# Reading the swaps in a nanobody against a nucleotidyltransferase domain-containing protein

The target is a nucleotidyltransferase domain-containing protein from Burkholderiaceae.

Target sequence, possibly a single domain: MLKTFGFSEILHDALTPLASEIRLAFVYGSVAQNRDHAGSDVDLMIISDTLTYGQIMAALQPAEQALARPIQVTHYTIKEFLERKQQKHHFIAEVLHHPKLMIIGTEDDIDHTR

Starting nanobody, numbered sequentially rather than by an antibody scheme: QVQLAETGGGLVQPGGARTLSCAASESVSSFYAMGWYRQAPGKPRELVAEIRKSGKLTYGDSLKGRFTISRDNAANTVNLQMNNLAPEDTALYYCNAQKRYGDIQYGYWGQGTQVTVSS

Predicted starting complex, target first:
Amino acid sequence: MLKTFGFSEILHDALTPLASEIRLAFVYGSVAQNRDHAGSDVDLMIISDTLTYGQIMAALQPAEQALARPIQVTHYTIKEFLERKQQKHHFIAEVLHHPKLMIIGTEDDIDHTR
Amino acid sequence: QVQLAETGGGLVQPGGARTLSCAASESVSSFYAMGWYRQAPGKPRELVAEIRKSGKLTYGDSLKGRFTISRDNAANTVNLQMNNLAPEDTALYYCNAQKRYGDIQYGYWGQGTQVTVSS
Repeated sequence: MLKTFGFSEILHDALTPLASEIRLAFVYGSVAQNRDHAGSDVDLMIISDTLTYGQIMAALQPAEQALARPIQVTHYTIKEFLERKQQKHHFIAEVLHHPKLMIIGTEDDIDHTR
Repeated sequence: QVQLAETGGGLVQPGGARTLSCAASESVSSFYAMGWYRQAPGKPRELVAEIRKSGKLTYGDSLKGRFTISRDNAANTVNLQMNNLAPEDTALYYCNAQKRYGDIQYGYWGQGTQVTVSS
């Protein structure tokens, strides 16, 4: 069994009630690269203009319990994400350079976000 | 780290009122946002109200007009005034606080206080 498959289903199910307000959601970091260990945080990027960080945290409570791991959320508006991508901000450049597990949206959506 | 303590829960009759209070181990005015969320058994945790450092208020869709959030800097609390309570308001109410440092975002939860509305 692929660990990333189980993570994707759990995260997708938790975010489903908010899906219409999420432009992009994807896992990055060690989990997305299959280099994680038990207890590693799950790094999750959420792009949304309408959701607050608190709303996203609240929706992810069941996923944190099911995964038995903290979920570290980075939330950007579309504008914030585009600015960092255009400027090749070090954090975003690293995130986009490595494998991602898409939860909402596709890799093509990342390249064509405007 | 950050400690949040909710008080004011309990049993209340339909149509009643109640004020919840959240005390924080740091100044309530120093957070990017503080707010109240609630969770009924078997249901997702949902936003009730949020107040940003700037003073901007956000309320959950179904709660507009009955609930009011405020920040009391002197008491160092964030308060939720709930009016005209109904059985569907029965839930565990959680305080939330958020910090933001550029791209780094943190959230903290209290242990929750139960509000039960019964006939």

All structures and binding effects here are computed rather than measured, and may be mistaken.

## Glu50→Val/Arg100→His/Gln105→Ser

What happens when the starting design, our first parent, gets shorter side chains at one CDR2 and two CDR3 positions?

Prediction: The mutant ranks far lower, with no reliable pose. In the parent, Arg100 forms a salt bridge with target Glu80, Gln105 packs against and hydrogen-bonds to target Tyr53 and His75, and Glu50 grazes target Thr52. The replacements may lack the reach or charge to keep those contacts.

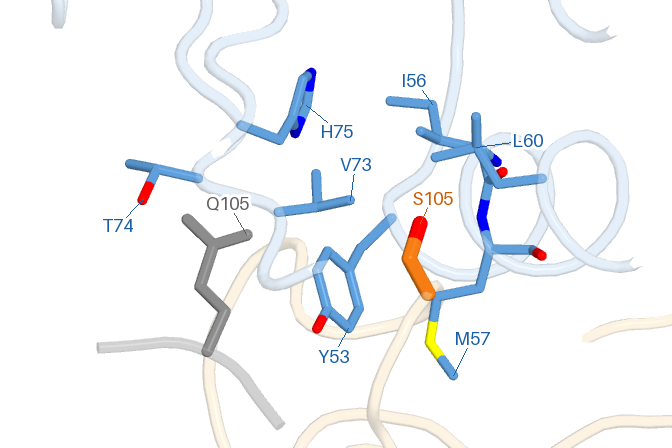
Gln105→Ser on the parent's pose, with the old side chain gray, the new one orange, and target residues including Tyr53 and His75 blue. Dashes in these pictures mark polar contacts in a single prediction; the text goes by what most predictions agree on, which may be fewer bonds.

## Asp103→Leu/Gln105→Leu

Can leucines stand in for two polar CDR3 residues?

Prediction: The calculation strongly disfavors the pair and cannot place the mutant with confidence. The parent's Asp103 hydrogen-bonds to target Tyr76 and His89 and forms a salt bridge with Arg84. Leucine's side chain can do neither, a plausible cost alongside any from losing Gln105.

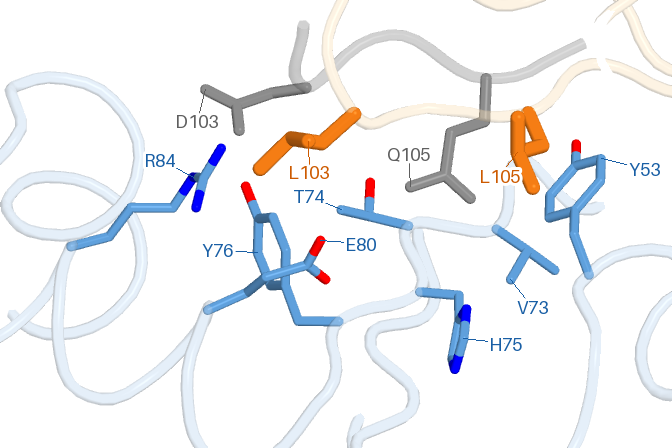
Asp103→Leu/Gln105→Leu on the parent's pose, near target Tyr53, His75, Tyr76 and Arg84.

## Gln98→Met/Asp103→Phe/Gly107→Asn

How does CDR3 fare with an aromatic ring at 103, joined by methionine and asparagine?

Prediction: This is a much poorer predicted binder, and its placement is uncertain. The parent's Gln98 rests against target Tyr53, while Gly107 skims Tyr53 and Met57. Phenylalanine removes the charge at 103 and asparagine could crowd the space at 107, but their effects cannot be separated.

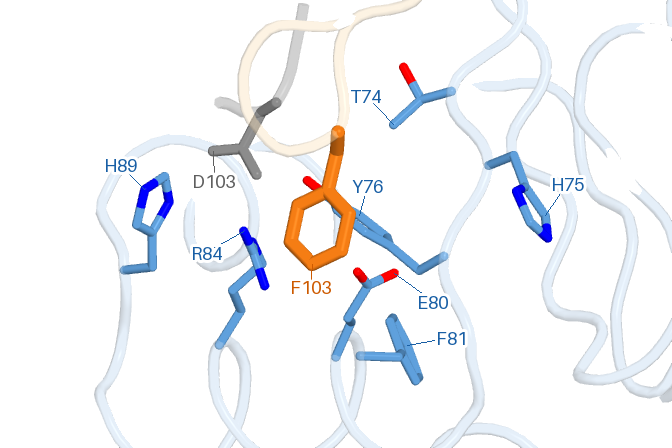
Asp103→Phe on the parent's pose, among target Tyr76, Phe81, Arg84 and His89.

## Gln98→Lys/Asp103→Ile/Gly107→Ser

What if the same positions take lysine, isoleucine and serine?

Prediction: The swaps are computed to be very unfavorable, and no dependable complex emerges. On the parent's pose, they would put a positive charge beside target Tyr53 and take away the acidic partner of target Arg84. Either could contribute.

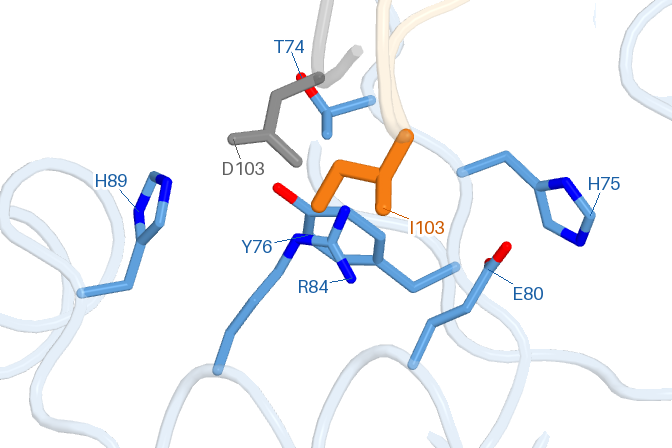
Asp103→Ile on the parent's pose, beside target Tyr76, Arg84 and His89.

## Arg100→Tyr/Asp103→Trp/Gln105→Ile

Does this surface suit bulkier, more hydrophobic CDR3 side chains?

Prediction: The mutant falls far below the parent in rank and lacks a credible pose. The charges that paired with target Glu80 and Arg84 are gone, as is the amide beside target His75. Added bulk apparently does not replace that polar pairing.

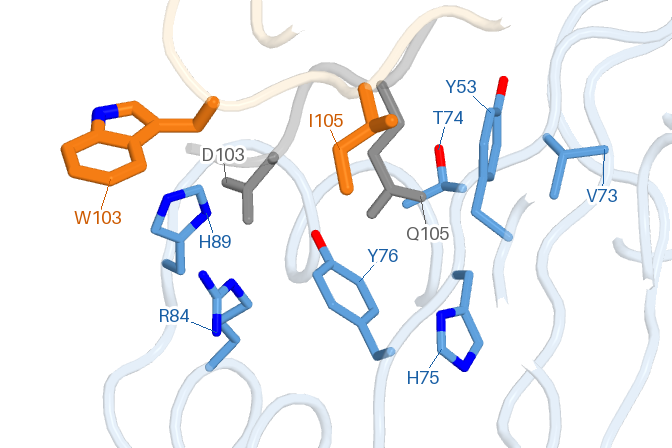
Asp103→Trp/Gln105→Ile on the parent's pose, with target Tyr53, His75, Tyr76 and Arg84.

## Glu50→Asp/Arg52→Gln/Asp103→Leu

How does leucine at 103 do with two CDR2 swaps for company?

Prediction: It is heavily disfavored, with no trustworthy placement. The parent's Glu50 only brushes the target and its Arg52 makes no lasting contact. Suspicion therefore falls on the loss of Asp103, although that swap is not tested alone.

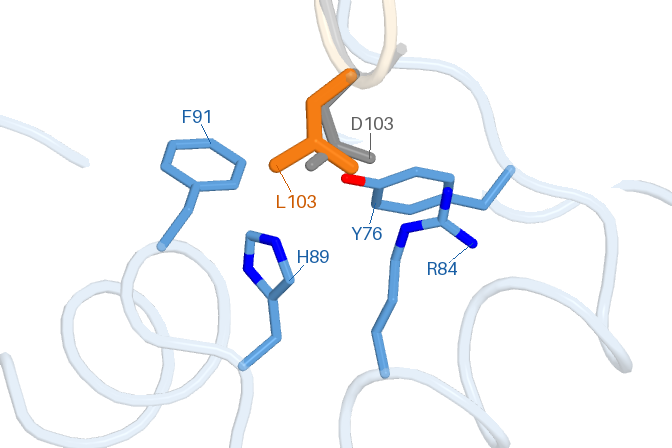
Asp103→Leu with target Tyr76, Arg84, His89 and Phe91.

## Lys53→Ser/Ile104→Lys

What comes of removing a lysine from CDR2 and adding one to CDR3?

Prediction: The mutant is a better predicted binder and becomes the parent. Neither position touches the target steadily before or after, and binder Asp103 stops packing against target Tyr76. The contacts do not explain the gain.

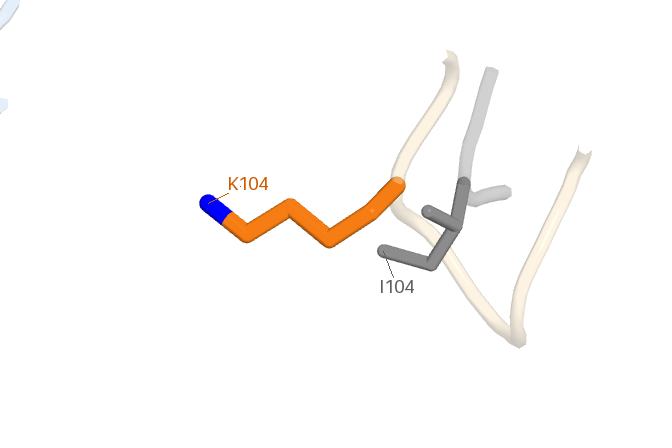
Ile104→Lys, with no target residue near enough to draw.

## Asn96→Ser/Asp103→Gly/Gly107→Phe

Can CDR3 trade side-chain size at 96 and 103 for a ring at 107?

Prediction: The trade ranks lower. Phe107 keeps the backbone hydrogen bond to target Tyr53 and adds packing against Tyr53, Gly54 and Met57. However, Gly103 offers only a backbone bond to target Tyr76, where Asp103 bonded to His89 and leaned on Phe91. Ser96 loses a faint contact, and framework Tyr37 and Arg45 lose hydrogen bonds. These losses seem to outweigh the new packing.

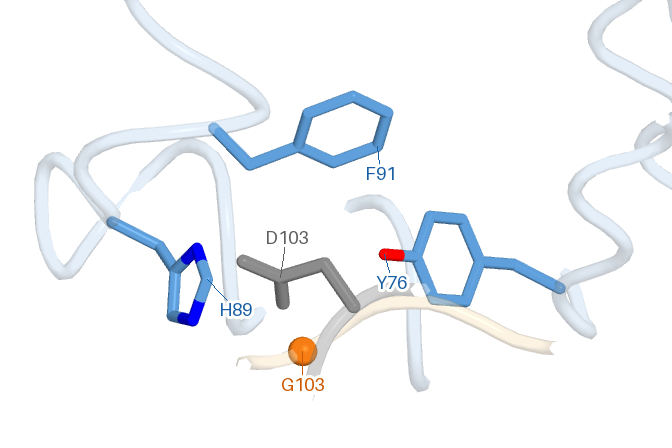
Asp103→Gly near target Tyr76, His89 and Phe91.

## Lys99→Val/Lys104→Pro/Tyr106→Thr

Do CDR3 positions with little target contact matter?

Prediction: These swaps are computed to be highly unfavorable, leaving the pose unresolved. Neither lysine contacts the target steadily, and Tyr106 merely grazes target Tyr53. Proline and the β-branched valine and threonine restrict the backbone, so they may disturb the loop's shape.

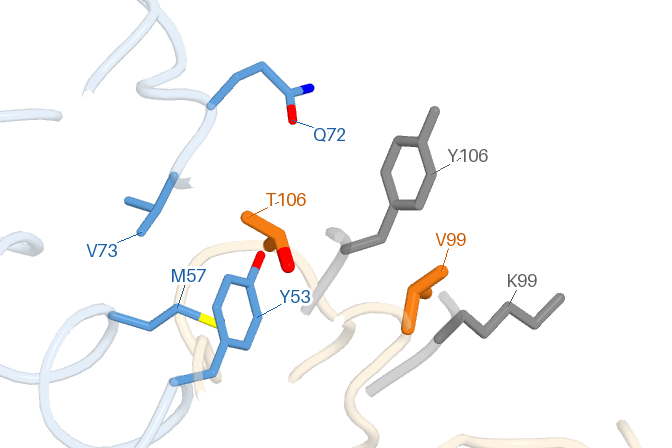
Lys99→Val/Tyr106→Thr on the parent's pose, with target Tyr53, Met57, Gln72 and Val73.

## Arg52→Thr/Tyr106→Ser/Tyr108→Gln

What if three large peripheral side chains become smaller, neutral and polar?

Prediction: The calculation favors this mutant, which is the new parent. Binder position 52 still has no steady contact, while 106 and 108 still skim target Tyr53 and Met57, respectively. Elsewhere, target Thr52 gains a hydrogen bond from binder Tyr37 and packing from binder Thr58, so the benefit may be indirect.

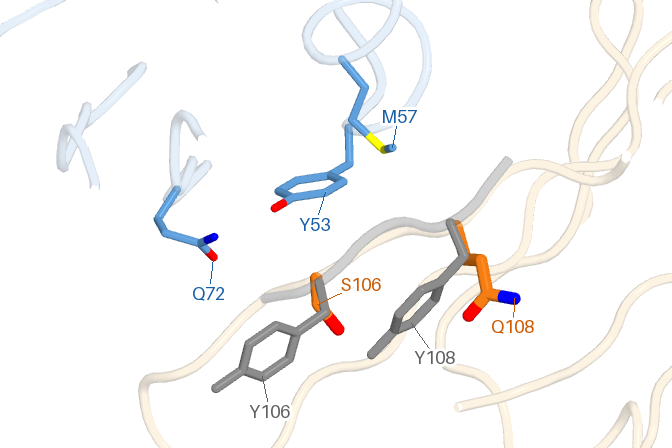
Tyr106→Ser/Tyr108→Gln beside target Tyr53, Met57 and Gln72.

## Asp103→Leu/Gly107→Thr/Gln108→Gly

How does this parent respond to leucine at 103, with threonine at 107 and glycine at 108?

Prediction: The result is a far poorer predicted binder. Leu103 lies against target Tyr76, Glu80 and Arg84, replacing aspartate's contacts with His89 and Phe91. Thr107 packs against target Tyr53 and binder Gln98 gains hydrogen bonds, but Gln105 and Tyr37 lose theirs to target Tyr53 and Thr52. A hydrocarbon side chain probably suits those charged neighbors poorly.

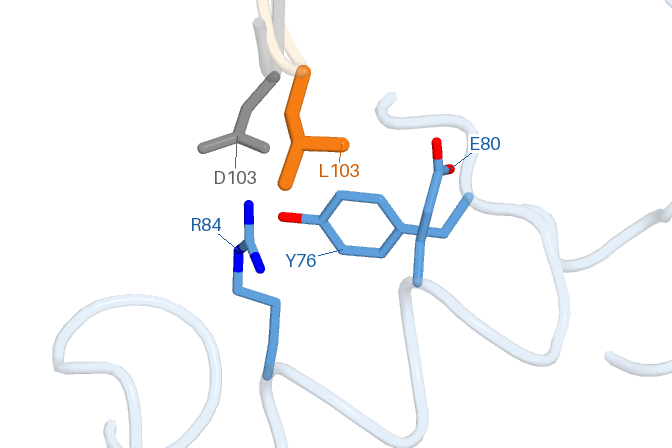
Asp103→Leu, with the parent laid onto the mutant's pose, near target Tyr76, Glu80 and Arg84.

## Ser54→Asp/Gln98→Glu/Gln108→Tyr

What follows from adding two acids and restoring tyrosine at 108?

Prediction: The mutant ranks higher, and all three swaps carry forward. Their own contacts hardly change: Asp54 has no steady partner, Glu98 still lies against target Tyr53, and Tyr108 brushes Met57. In the framework, Tyr37 moves its hydrogen bond from the backbone of target Gln55 to that of Gly54, while Leu47 and Trp109 gain packing against target Thr52 and Gly54. This reseating may help, though binder Thr58 loses its contact.

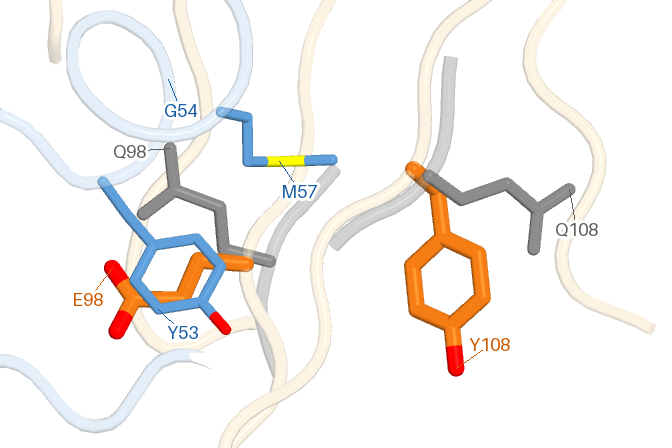
Gln98→Glu/Gln108→Tyr with target Tyr53, Gly54 and Met57.

## Arg100→Lys/Tyr108→Glu

Is lysine interchangeable with arginine at 100 when 108 turns acidic?

Prediction: The pair is computed to be unfavorable. Lys100 keeps the salt bridge to target Glu80 but lacks arginine's hydrogen bond to the His75 backbone. Arginine's broad guanidinium group may serve both partners more easily, though Glu108, a charge grazing target Met57, could also be responsible.

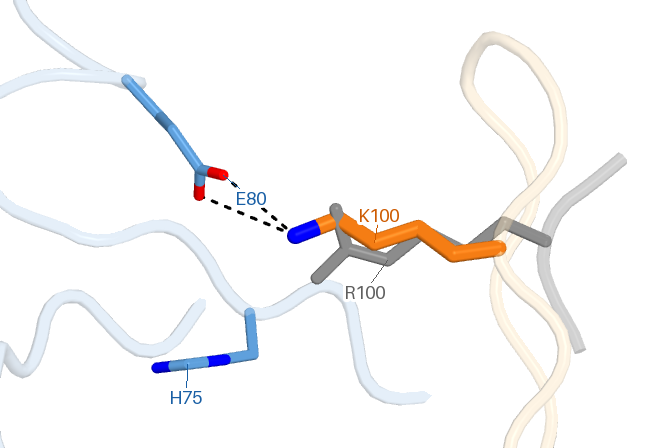
Arg100→Lys beside target His75 and Glu80.

## Glu98→Leu/Lys104→Thr

What happens when CDR3 gives up one charge of each sign?

Prediction: The calculation sharply disfavors the mutant and finds no convincing pose. In the parent, Glu98 lies against target Tyr53 and Lys104 just reaches Gln72. Leucine could in principle pack against a tyrosine too, so these contacts leave the drop unexplained.

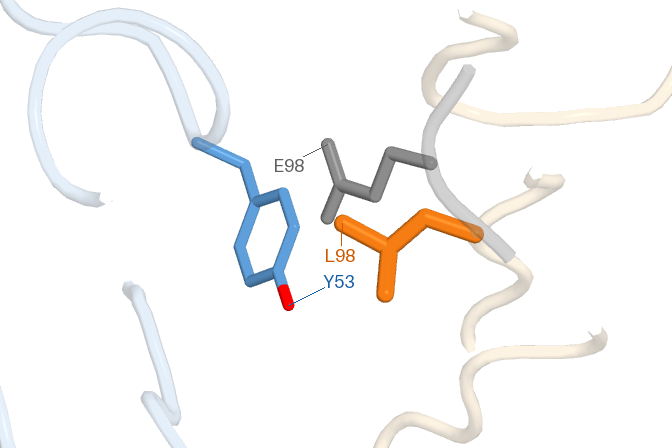
Glu98→Leu next to target Tyr53.

## Glu98→Gln/Ser106→Thr

How much do two conservative CDR3 swaps change?

Prediction: The mutant ranks much lower. Both positions keep their contacts with target Tyr53, but binder Tyr37 exchanges its hydrogen bonds to target Thr52 and Gly54 for one to Gln55, Leu47 leaves target Thr52, and Arg45 gains a bond to Gln61. The framework's seating may matter here. Since Gln98 served in earlier parents, Thr106 is also a suspect.

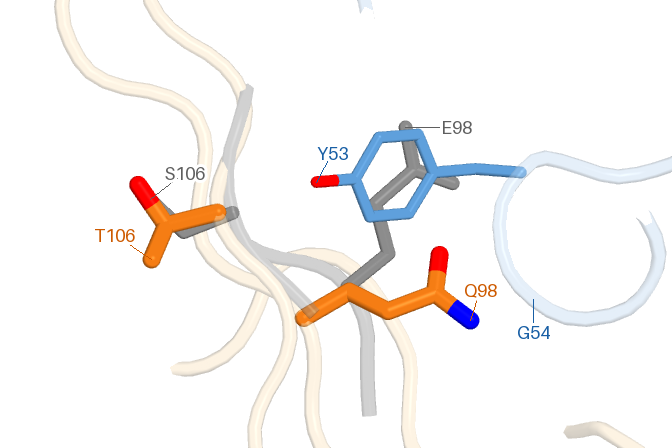
Glu98→Gln/Ser106→Thr near target Tyr53 and Gly54.

## Glu50→Asp/Glu98→Asp/Asp103→Ser

What if two acids are shortened and a third becomes serine?

Prediction: This makes a poorer predicted binder, with a shifted pose. Asp50 now hydrogen-bonds to target Thr52 and Gln55, and Asp98 to Tyr53 and His75, where the glutamates only packed. But Ser103 holds neither target His89 nor Phe91, and binder Arg100 loses its bond to His75. New hydrogen bonds apparently do not make up for the displaced ones.

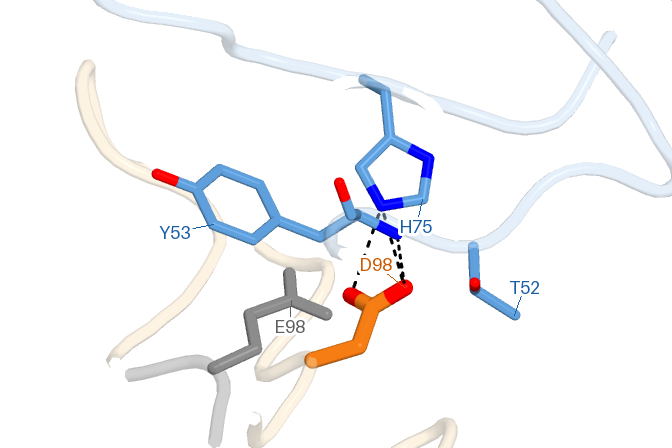
Glu98→Asp with target Thr52, Tyr53 and His75.

## Asp103→Ser/Gly107→Tyr

How does serine at 103 combine with tyrosine at 107?

Prediction: The combination is computed to be strongly unfavorable, and the binder adopts a different pose. Ser103 meets target Thr77 and Lys79 instead of His89 and Phe91. Tyr107 packs against target Tyr53 and hydrogen-bonds to His75. Fitting a ring where glycine sat, without Asp103 to hold the loop, may drive the move.

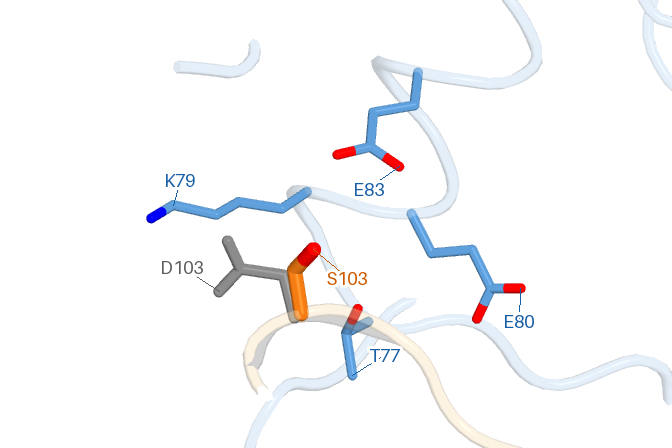
Asp103→Ser, with the parent laid onto the mutant's pose, near target Thr77, Lys79, Glu80 and Glu83.

## Glu98→Leu/Gln105→Arg/Tyr108→Met

Can arginine take over at 105, with hydrophobic residues at 98 and 108?

Prediction: The mutant ranks far beneath the parent, and the pose shifts. Arg105 reaches target Tyr76 and forms a salt bridge with Glu80, abandoning glutamine's contacts with Tyr53, Thr74 and His75. Leu98 still packs against target Tyr53, but Met108 has no steady contact and binder Tyr37 loses its bonds to target Thr52 and Gly54. Glutamine's size and neutral amide seem to fit this spot better.

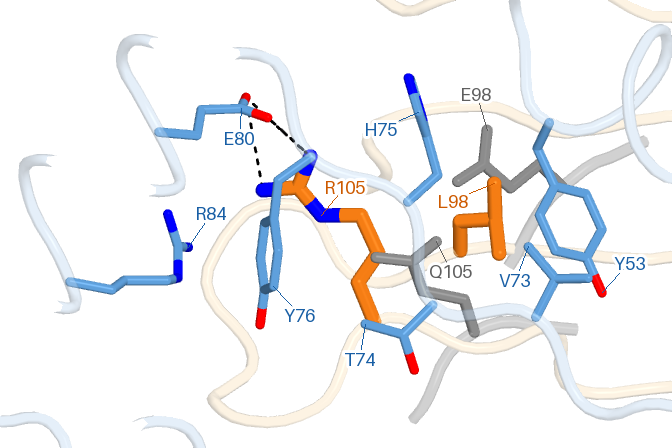
Glu98→Leu/Gln105→Arg among target Tyr53, His75, Tyr76 and Glu80.

## What this target wants from a binder

The best design carries Arg52→Thr/Lys53→Ser/Ser54→Asp/Gln98→Glu/Ile104→Lys/Tyr106→Ser. It ranks far higher than the start, and its interface is modelled with confidence.

Final sequence: QVQLAETGGGLVQPGGARTLSCAASESVSSFYAMGWYRQAPGKPRELVAEITSDGKLTYGDSLKGRFTISRDNAANTVNLQMNNLAPEDTALYYCNAEKRYGDKQSGYWGQGTQVTVSS

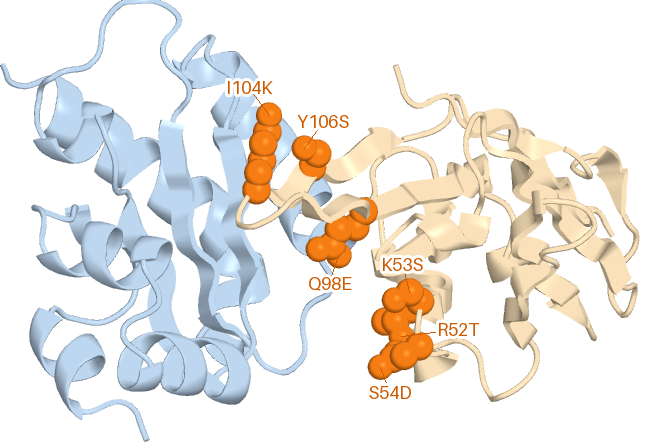
The final complex, with the target pale blue, the binder pale orange, and side chains that differ from the start as orange spheres.

The predictions favor a polar CDR3 with three residues left in place. Arg100 pairs with target Glu80 and bonds to the His75 backbone. Asp103 supplies a short acidic side chain beside target His89 and Phe91. Gln105 lies along target Tyr53, Thr74 and His75. Every mutant that alters one of these ranks lower, although each also carries other swaps. Glutamate is the preferred residue at 98, against target Tyr53, with the same caveat.

The rest of the modelled interface comes mostly from the framework, whose contact residues are never swapped. Tyr37 offers a ring and a hydroxyl to target Thr52, Gly54 and Gln55. Hydrophobic Leu47 covers target Thr52 and Gln55, and Trp109 covers Gly54 and Met57. Binder Arg45 and Glu50 rest on target Ala58 and Thr52, respectively.

The favored mutants leave this core largely intact and place polar or charged residues around its edges. The predictions argue against hydrophobic residues at 103 or 105, and against combinations that replace Gly107 or put proline at 104 or threonine at 106. A new salt bridge or hydrogen bond is not computed to pay when it comes at the cost of the established contacts.